Mutating a nanobody against a DUF2344 domain

The target was a DUF2344 domain-containing protein from unclassified Candidatus Omnitrophota, possibly just one domain of it: MKLEVVFCKKGRLRYISHLDIVRLFQRAVRRSGVNVTLSQGFTPHYKIGFSNALKLGVESEGENSIFSIDGWIGQEEFKKRINEKLPEGVKIISCKKRF

The starting binder was this nanobody: QVQLQESGGGLVQAGGSLRLSCAASGSSISNYEMGWYRQAPGKQRELVAHSKSADNTEYADSVKGRFTISRDNAKNTVYLQMNSLKPEDTAVYYCNAEPQEEPPIWYFYWGQGTQVTVSS

Here is the predicted structure of the unmutated complex.
């Protein structure tokens, strides 16, 4: 199942690169225990897509992302478990099932 | 990488129709799942139509039966046919491309948006 996920970034984390955002979420998902779908191959990674239009240098109230999930999880549990593992300045603010 | 340019927005009366176009360049739309999102003032951007392939489409409940996403691979263009428009359809509409094959780090791509305004 795919989730439409919106996150914000604030403070000094508004300046981090796309690659750093990817690494930050990969680590948070691993530590959260949420069943995000793993890619296949020699170096598996969680299937998370990010907008190519991520704003650099400004605070953002809503950046779009897409998480692929194995099985079911409630919106509030998903947000809580991942947000607990995110650094200060980055927070998931909403998620909903794609269709 | 793909670049997307929307067109076809404008002002239309409630009950009217509009067709949006999304011209793609730099890569074939056949390599992508294509979608249309919209964003009204003060709201989050929401997915309204999604095309995994020419024969695999999904719609938000709010537009189902009124909106149709379609592809023209020869023109490398995606369309959104919007019928029976309502004032609540007023938004900036964005074309979106998601790679069909997901690399370890993947991005989805946006156009610049086209304004649709539905008057009562």
């Amino acid at each position: 199942m795919k989730l439409e996920v919106v996150f914000c970034k604030k403070g000094r984390l508004r300046y981090i690169s796309h690659l750093d955002i990817v690494r930050l979420f990969q680590r948070a998902v691993r530590r959260s225990g949420v069943n995000v779908t793993l890619s296949q191959g020699f170096t598996p990674h969680y299937k998370i897509g990010f907008s190519n239009a991520l704003k650099l240098g400004v605070e953002s109230e809503g950046e779009n992302s897409i998480f692929s999930i194995d099985g079911w999880i409630g919106q509030e549990e998903f947000k809580k478990r991942i947000n607990e593992k995110l650094p200060e300045g980055v927070k998931i603010i909403s998620c909903k099932k794609r269709f | 990488q793909v670049q997307l340019q929307e067109s076809g927005g404008g002002l239309v009366q409630a009950g009217g129709s509009l067709r949006l176009s999304c011209a793609a360049s730099g890569s074939s739309i056949s390599n992508y799942e294509m979608g249309w999102y919209r964003q009204a003032p003060g709201k989050q951007r929401e997915l309204v139509a999604h095309s995994k392939s020419a024969d695999n489409t999904e719609y938000a409940d709010s537009v189902k039966g009124r909106f149709t996403i379609s592809r023209d691979n020869a023109k490398n263009t995606v369309y959104l046919q919007m019928n029976s428009l309502k004032p609540e359809d007023t938004a900036v509409y964005y074309c979106n491309a998601e790679p069909q094959e997901e690399p370890p780090i993947w991005y989805f791509y946006w156009g610049q948006g086209t304004q649709v305004t539905v008057s009562s």

The site centered on the target's strand from I48 to S51 and the nearby strand residues N64, S65 and I66. Around them lay helix residues H18 and V22, loop residues H45, K47 and N52, and a largely charged patch formed by K2, E4, R98 and the terminal F99. The nanobody's CDR3 ran along the first of these strands, while its CDR2 and part of its framework met the target's tail. Numbering is sequential along each chain and follows no antibody scheme. All structures and binding effects were computed with a model, and none was measured.

The first mutant combined E58Y in CDR2 with E98K and Y109L in CDR3, and it was a poorer predicted binder than the starting design. The binder's E58 had rested against target F99, and its Y109 against target N52. Its E98 had formed salt bridges with target K2 and R98 and touched I66. The mutant could not be placed reliably, so its new contacts are unknown. A lysine facing two positive side chains is a plausible cause, but the three mutations were not separated. The starting design remained the running best.

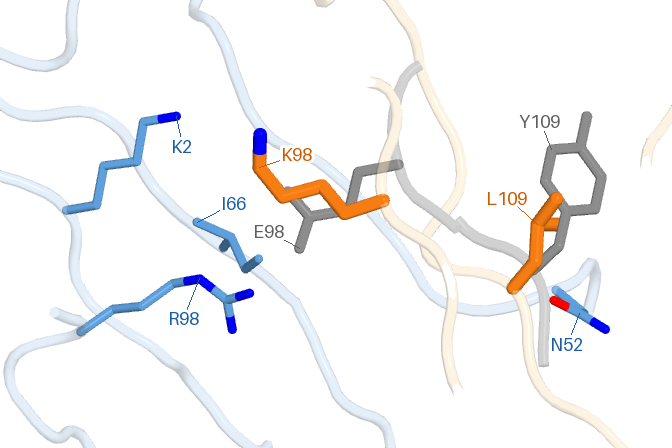
The binder's E98K and Y109L near target K2, N52, I66 and R98, with old side chains in gray, new ones in orange and target residues in blue. In every panel, a dashed line is a polar contact in that particular model; the discussion ignores those that don't recur across predictions.

With E98Q, P104E and Y109W, predicted binding was about the same. Glutamine at binder position 98 traded the salt bridges for a hydrogen bond to target R98, and the binder's Y37 lost its own bond to that arginine. E104 kept the proline's contact with target H45, added a hydrogen bond to it and reached S39. W109 lay against target N52 as the tyrosine had. Gains and losses may have cancelled, and nothing was carried forward.

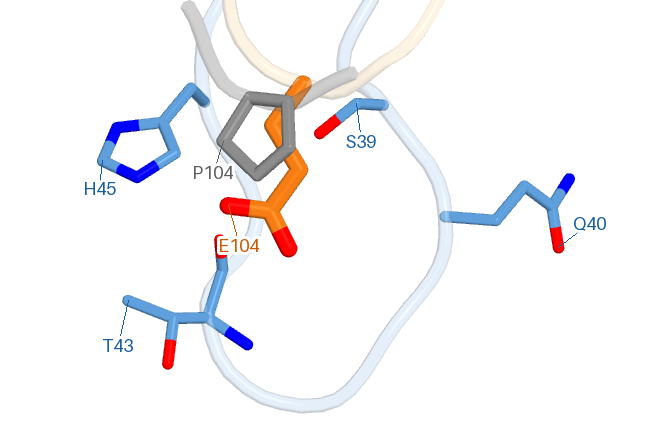
The binder's P104E beside target S39, Q40, T43 and H45.

The combination of E98Q, Y107H and Y109S also left predicted binding essentially unchanged. The binder's Q98 again hydrogen-bonded to target R98. H107 stayed against target H18 and F50 and gained a hydrogen bond to H18, but lost the tyrosine's contact with N52. The small S109 only grazed target N52, and the binder's E102 lost its salt bridge to target K47. This suggested that a large ring at binder position 109 was dispensable. The starting design stayed in place.

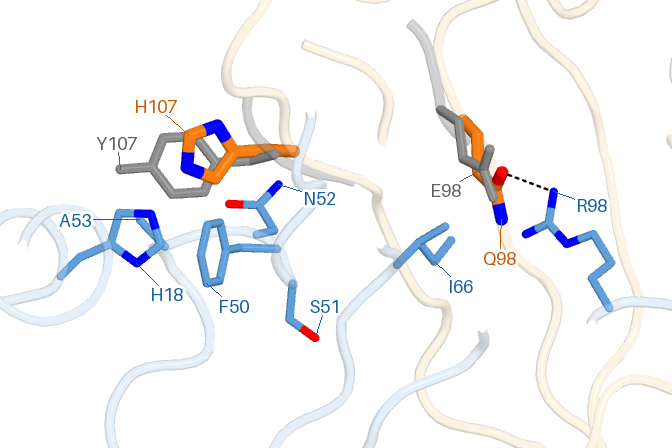
The binder's Y107H and E98Q, with target residues including H18, F50, N52 and R98.

Y59R in CDR2 together with P103R in CDR3 was predicted to improve binding. Arginine at binder position 59 merely brushed target F99, like the tyrosine before it, and neither residue at 103 held a lasting contact. The differences appeared elsewhere. The binder's P104 gained a contact with target S39 and a backbone hydrogen bond to I48, although its E98 now sat near the like charge of target E4. Removing a rigid proline may have let CDR3 settle along the strand, but neither mutation was tested alone. Both were kept in the new running best.

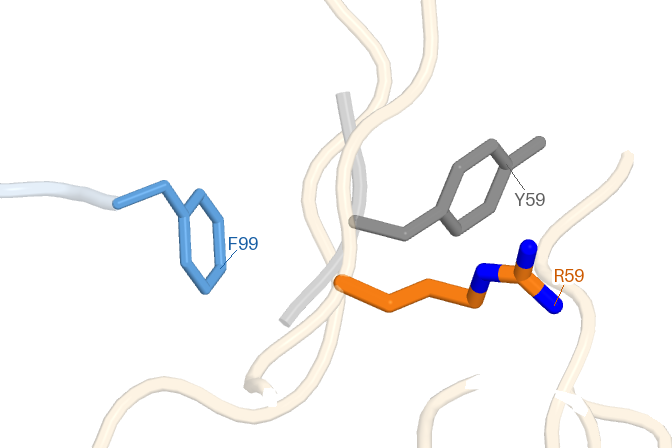
The binder's Y59R near target F99.

D55G, in CDR2, made no appreciable difference to predicted binding. Neither the aspartate nor the glycine engaged the target, and the only gain was a contact between the binder's Y107 and target N52. A position away from the interface would be expected to matter little, and the mutation was not kept.

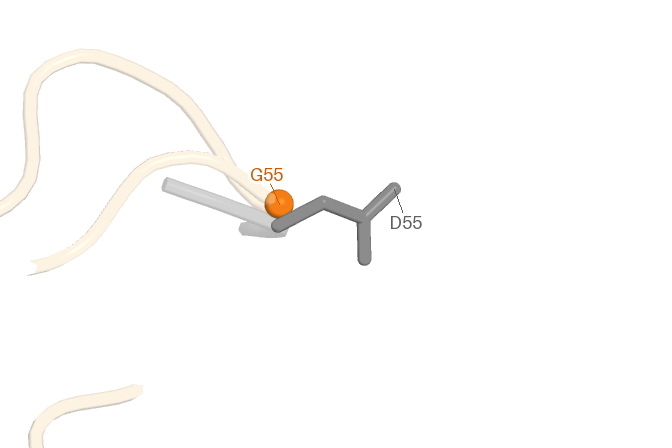
The binder's D55G, with no target residue close enough to be drawn.

F108Y, in CDR3, was predicted to impair binding. The binder's F108 sat among target G49, F50, S51, N64, S65 and I66, with its backbone hydrogen-bonded to F50 and N52. Tyrosine preserved all of this and added hydrogen bonds to the backbone of target N64 and S65. Elsewhere, the binder's E98 gained a contact with target I66, while its P104 lost the backbone bond to I48. A buried hydroxyl needs room and must shed its water, and the new bonds may not have repaid those costs. Phenylalanine was retained.

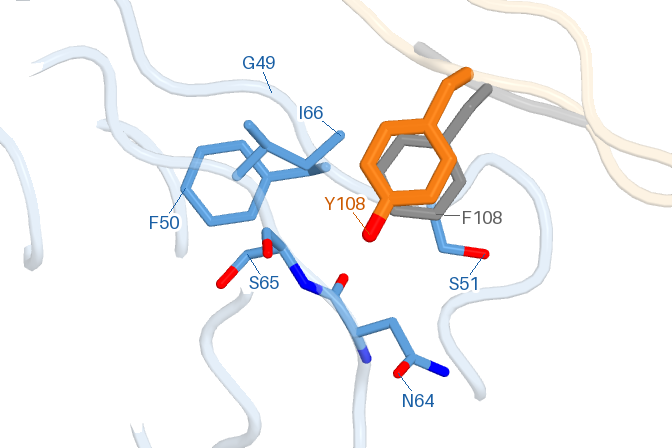
The binder's F108Y among target G49, F50, S51, N64, S65 and I66.

A mutant carrying E98Q, W106R and F108W was a far poorer predicted binder. The binder's W106 had covered target I48, G49 and I66 and paired its backbone with F50. Arginine gave up that arrangement for a contact with target K47 and a hydrogen bond to the I48 backbone. W108 occupied the phenylalanine's site but lost the backbone bond to target N52. The binder's Q98 only skimmed target I66 and R98, and its P104 lost hold of S39, H45 and I48. Since E98Q had appeared in two neutral mutants, the aromatic positions were the likelier source of the damage, though their shares are unknown. The running best was unchanged.

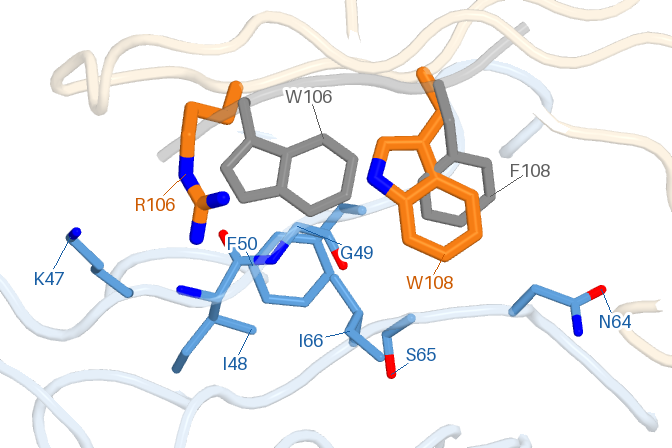
The binder's F108W and W106R against target K47 to F50 and N64 to I66.

On its own, E58N gave a better predicted binder. The binder's asparagine lay against target F99 just as the glutamate had, and its E98 picked up a contact with target I66. These contacts do little to explain the gain. One possibility is that a neutral amide was easier than a negative charge to hold beside the nonpolar ring at the target's C-terminus. N58 joined the running best.

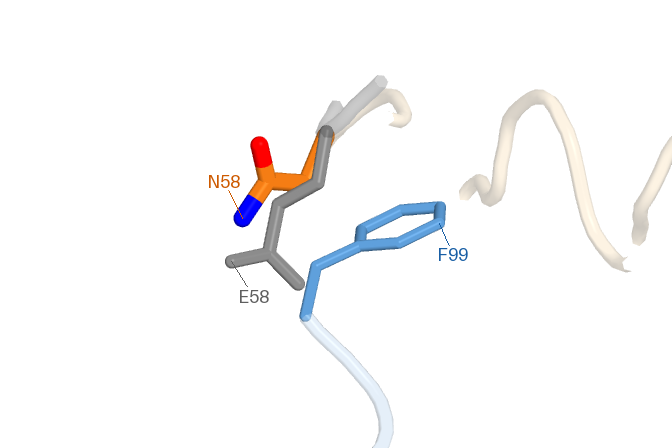
The binder's E58N next to target F99.

F108E was predicted to impair binding severely. The model found no dependable arrangement for this complex, so no new contacts could be assigned. Glutamate removed the ring that had bridged the target's two strands and offered a charge to a site with no positive residue lining it. As with tyrosine, the result suggested that this site preferred a plain nonpolar ring. The mutation was discarded.

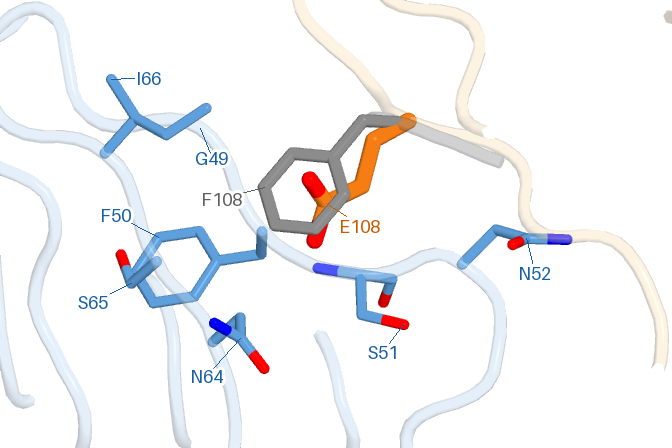
The binder's F108E laid onto the earlier design's pose, among target G49 to N52 and N64 to I66.

Predicted binding hardly moved with I105V. The binder's isoleucine had touched target V22 and H45, whereas valine touched V22 and F50. Both are branched, nonpolar side chains, and either seemed adequate against the target's helix. The running best kept isoleucine.

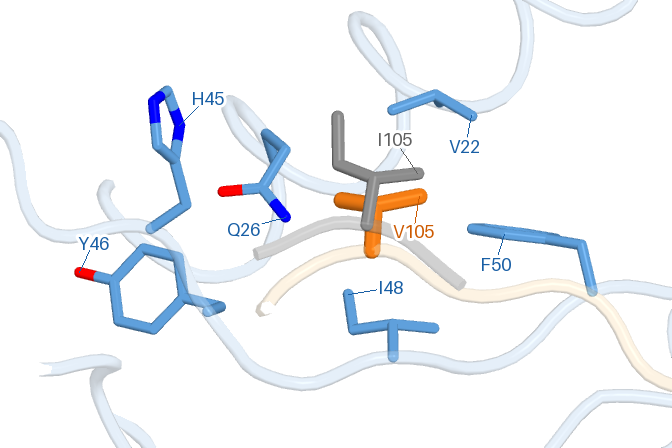
The binder's I105V near target V22, Q26, H45, Y46, I48 and F50.

Together, N58L, R59K and Y109I produced a poorer predicted binder. None of the new side chains kept a steady contact, so the binder's positions 58 and 59 let go of target F99, and 109 let go of N52. The binder's F108 also lost its contact with target G49 and its backbone bond to N52, and its E98 left I66. There were gains, with binder Q44 bonding to the backbone of target E61 and binder I105 reaching target F50. The loosening around F108 may have outweighed them, but no single mutation could be blamed, and none was kept.

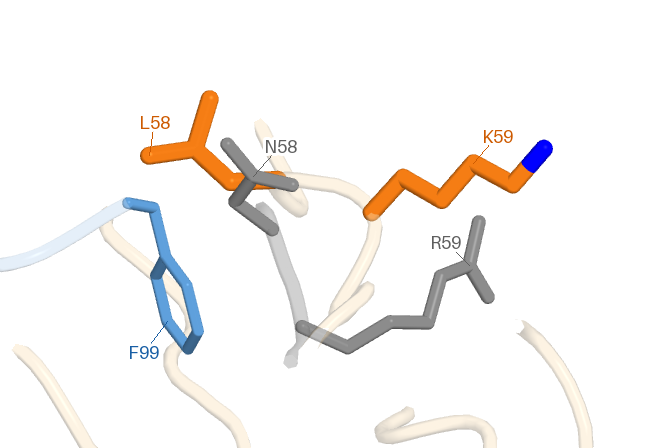
The binder's N58L and R59K near target F99.

Y107F was neutral for predicted binding. The binder's phenylalanine met target H18, F50 and N52 just as tyrosine had, which suggested that the hydroxyl contributed little. The running best stayed as it was.

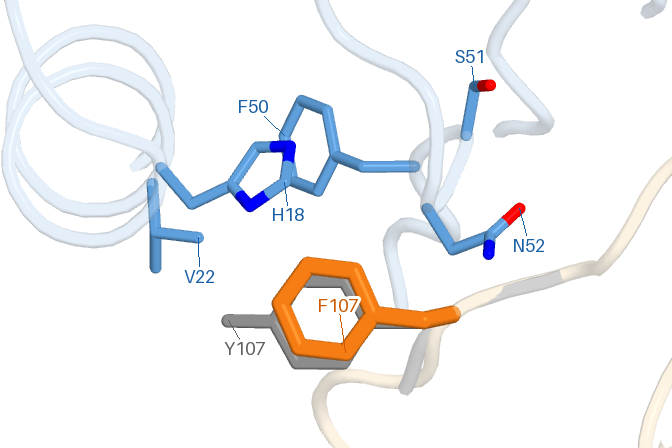
The binder's Y107F with target H18, V22, F50, S51 and N52.

F108Y was tried again, now in the design carrying N58, and once more it was predicted to impair binding. The tyrosine retained the ring's contacts and bonded to the backbone of target N64 and S65, while the binder's E98 lost touch with target I66. The neighboring changes differed between the two attempts, which pointed to the hydroxyl itself as the likely burden. F108 stayed.

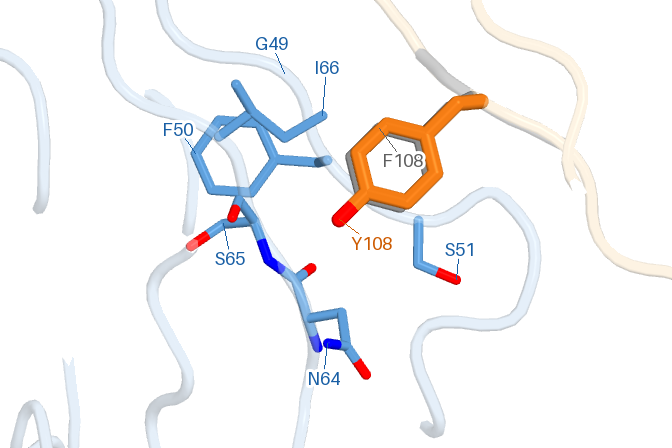
The binder's F108Y between target G49 to S51 and N64 to I66.

R59K, P104G and Y109E in combination were predicted to improve binding greatly. The binder's K59 only brushed target F99, as arginine had. At binder position 104, proline's contact with target H45 gave way to a backbone hydrogen bond between glycine and target I48. E109 stayed against target N52 and added a hydrogen bond, a good chemical match between a carboxylate and an amide. The binder's framework E46 gained a salt bridge to target K96, while its E98 lost contact with I66. This mutant alone could not show which mutation mattered most, and all three entered the running best.

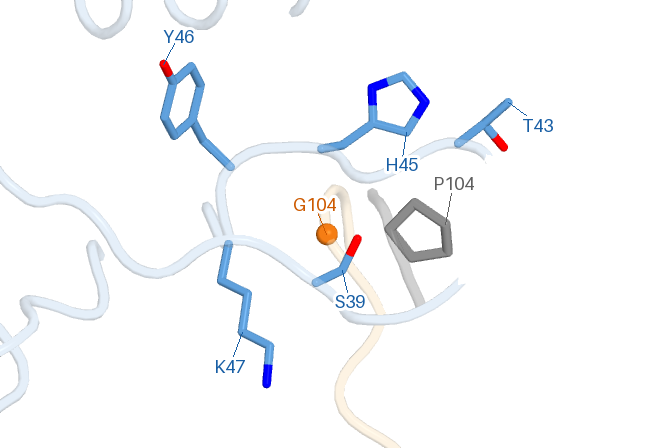
The binder's P104G beside target S39, T43, H45, Y46 and K47.

The reversion G104P made a much poorer predicted binder. Proline kept the backbone bond to target I48 and added contacts with S39 and H45, and the binder's H50 gained a hydrogen bond to target R98. The contacts therefore did not explain the loss. This single mutation did show that the prediction depended strongly on glycine in this design, perhaps because glycine allows backbone angles that let the loop fit without strain. G104 was retained.

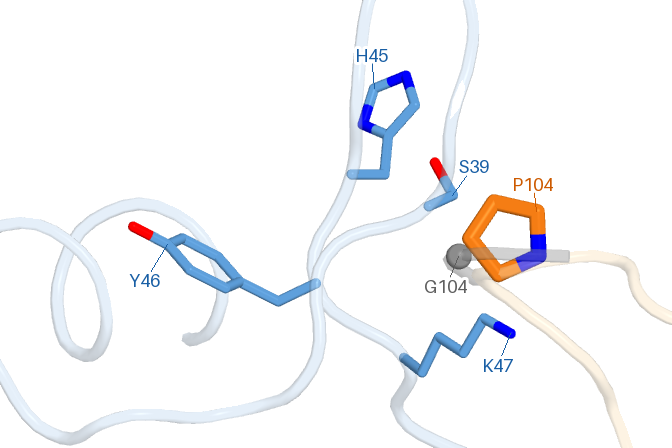
The binder's G104P beside target S39, H45, Y46 and K47.

R103K left predicted binding about where it was. Both side chains made only glancing contact with target S39 and K47, so exchanging one flexible positive residue for another probably altered little. Arginine was kept.

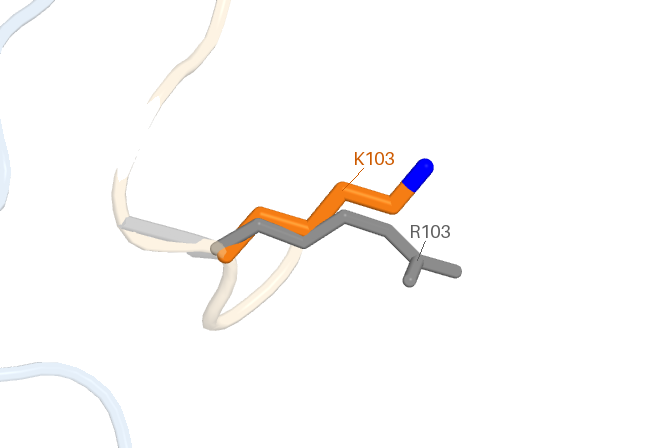
The binder's R103K, with no target residue close enough to be drawn.

The best design overall carried E58N, Y59K, P103R, P104G and Y109E. Its interface was modelled with confidence, and it was a far better predicted binder than the starting nanobody: QVQLQESGGGLVQAGGSLRLSCAASGSSISNYEMGWYRQAPGKQRELVAHSKSADNTNKADSVKGRFTISRDNAKNTVYLQMNSLKPEDTAVYYCNAEPQEERGIWYFEWGQGTQVTVSS

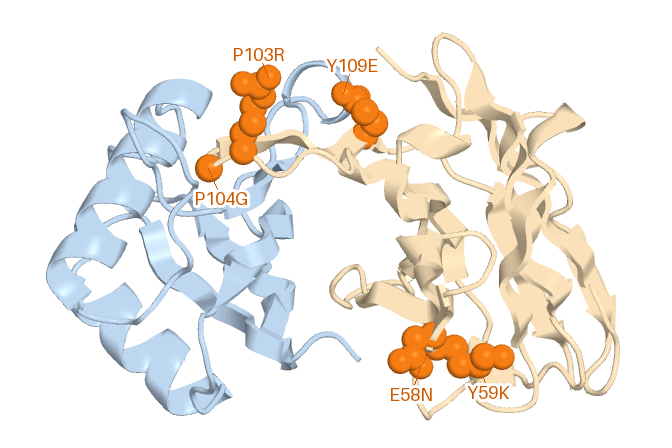
The whole final complex, with the target in pale blue, the binder in pale orange and side chains that differ from the start as orange spheres.

For this target, the predictions favor a CDR3 that pairs its backbone with target I48, F50 and N52 and lays aromatic side chains across the neighboring surface. Binder position 108 does best as phenylalanine, with both tyrosine and glutamate disfavored. W106 is worth keeping over target I48, G49 and I66, although it was never mutated alone. Position 107 accepts tyrosine or phenylalanine, and 105 accepts isoleucine or valine. Glycine is strongly preferred to proline at 104 in the final design.

Around that core, the predictions favor asparagine over glutamate at binder position 58. Glutamate at 109 suits target N52, though its own contribution was not isolated, and either arginine or lysine serves at 103. The binder's E46, E98 and E102 supply salt bridges to target K96, R98, K2 and K47, and its framework Y37, L47 and W110 add supporting contacts. Lysine at binder position 98, arginine at 106, tryptophan at 108 and leucine or isoleucine at 109 appeared only in combinations with poorer predicted binding, so they warrant caution. Above all, the predictions argue against trading the fit of the CDR3 core for extra hydrogen bonds or contacts.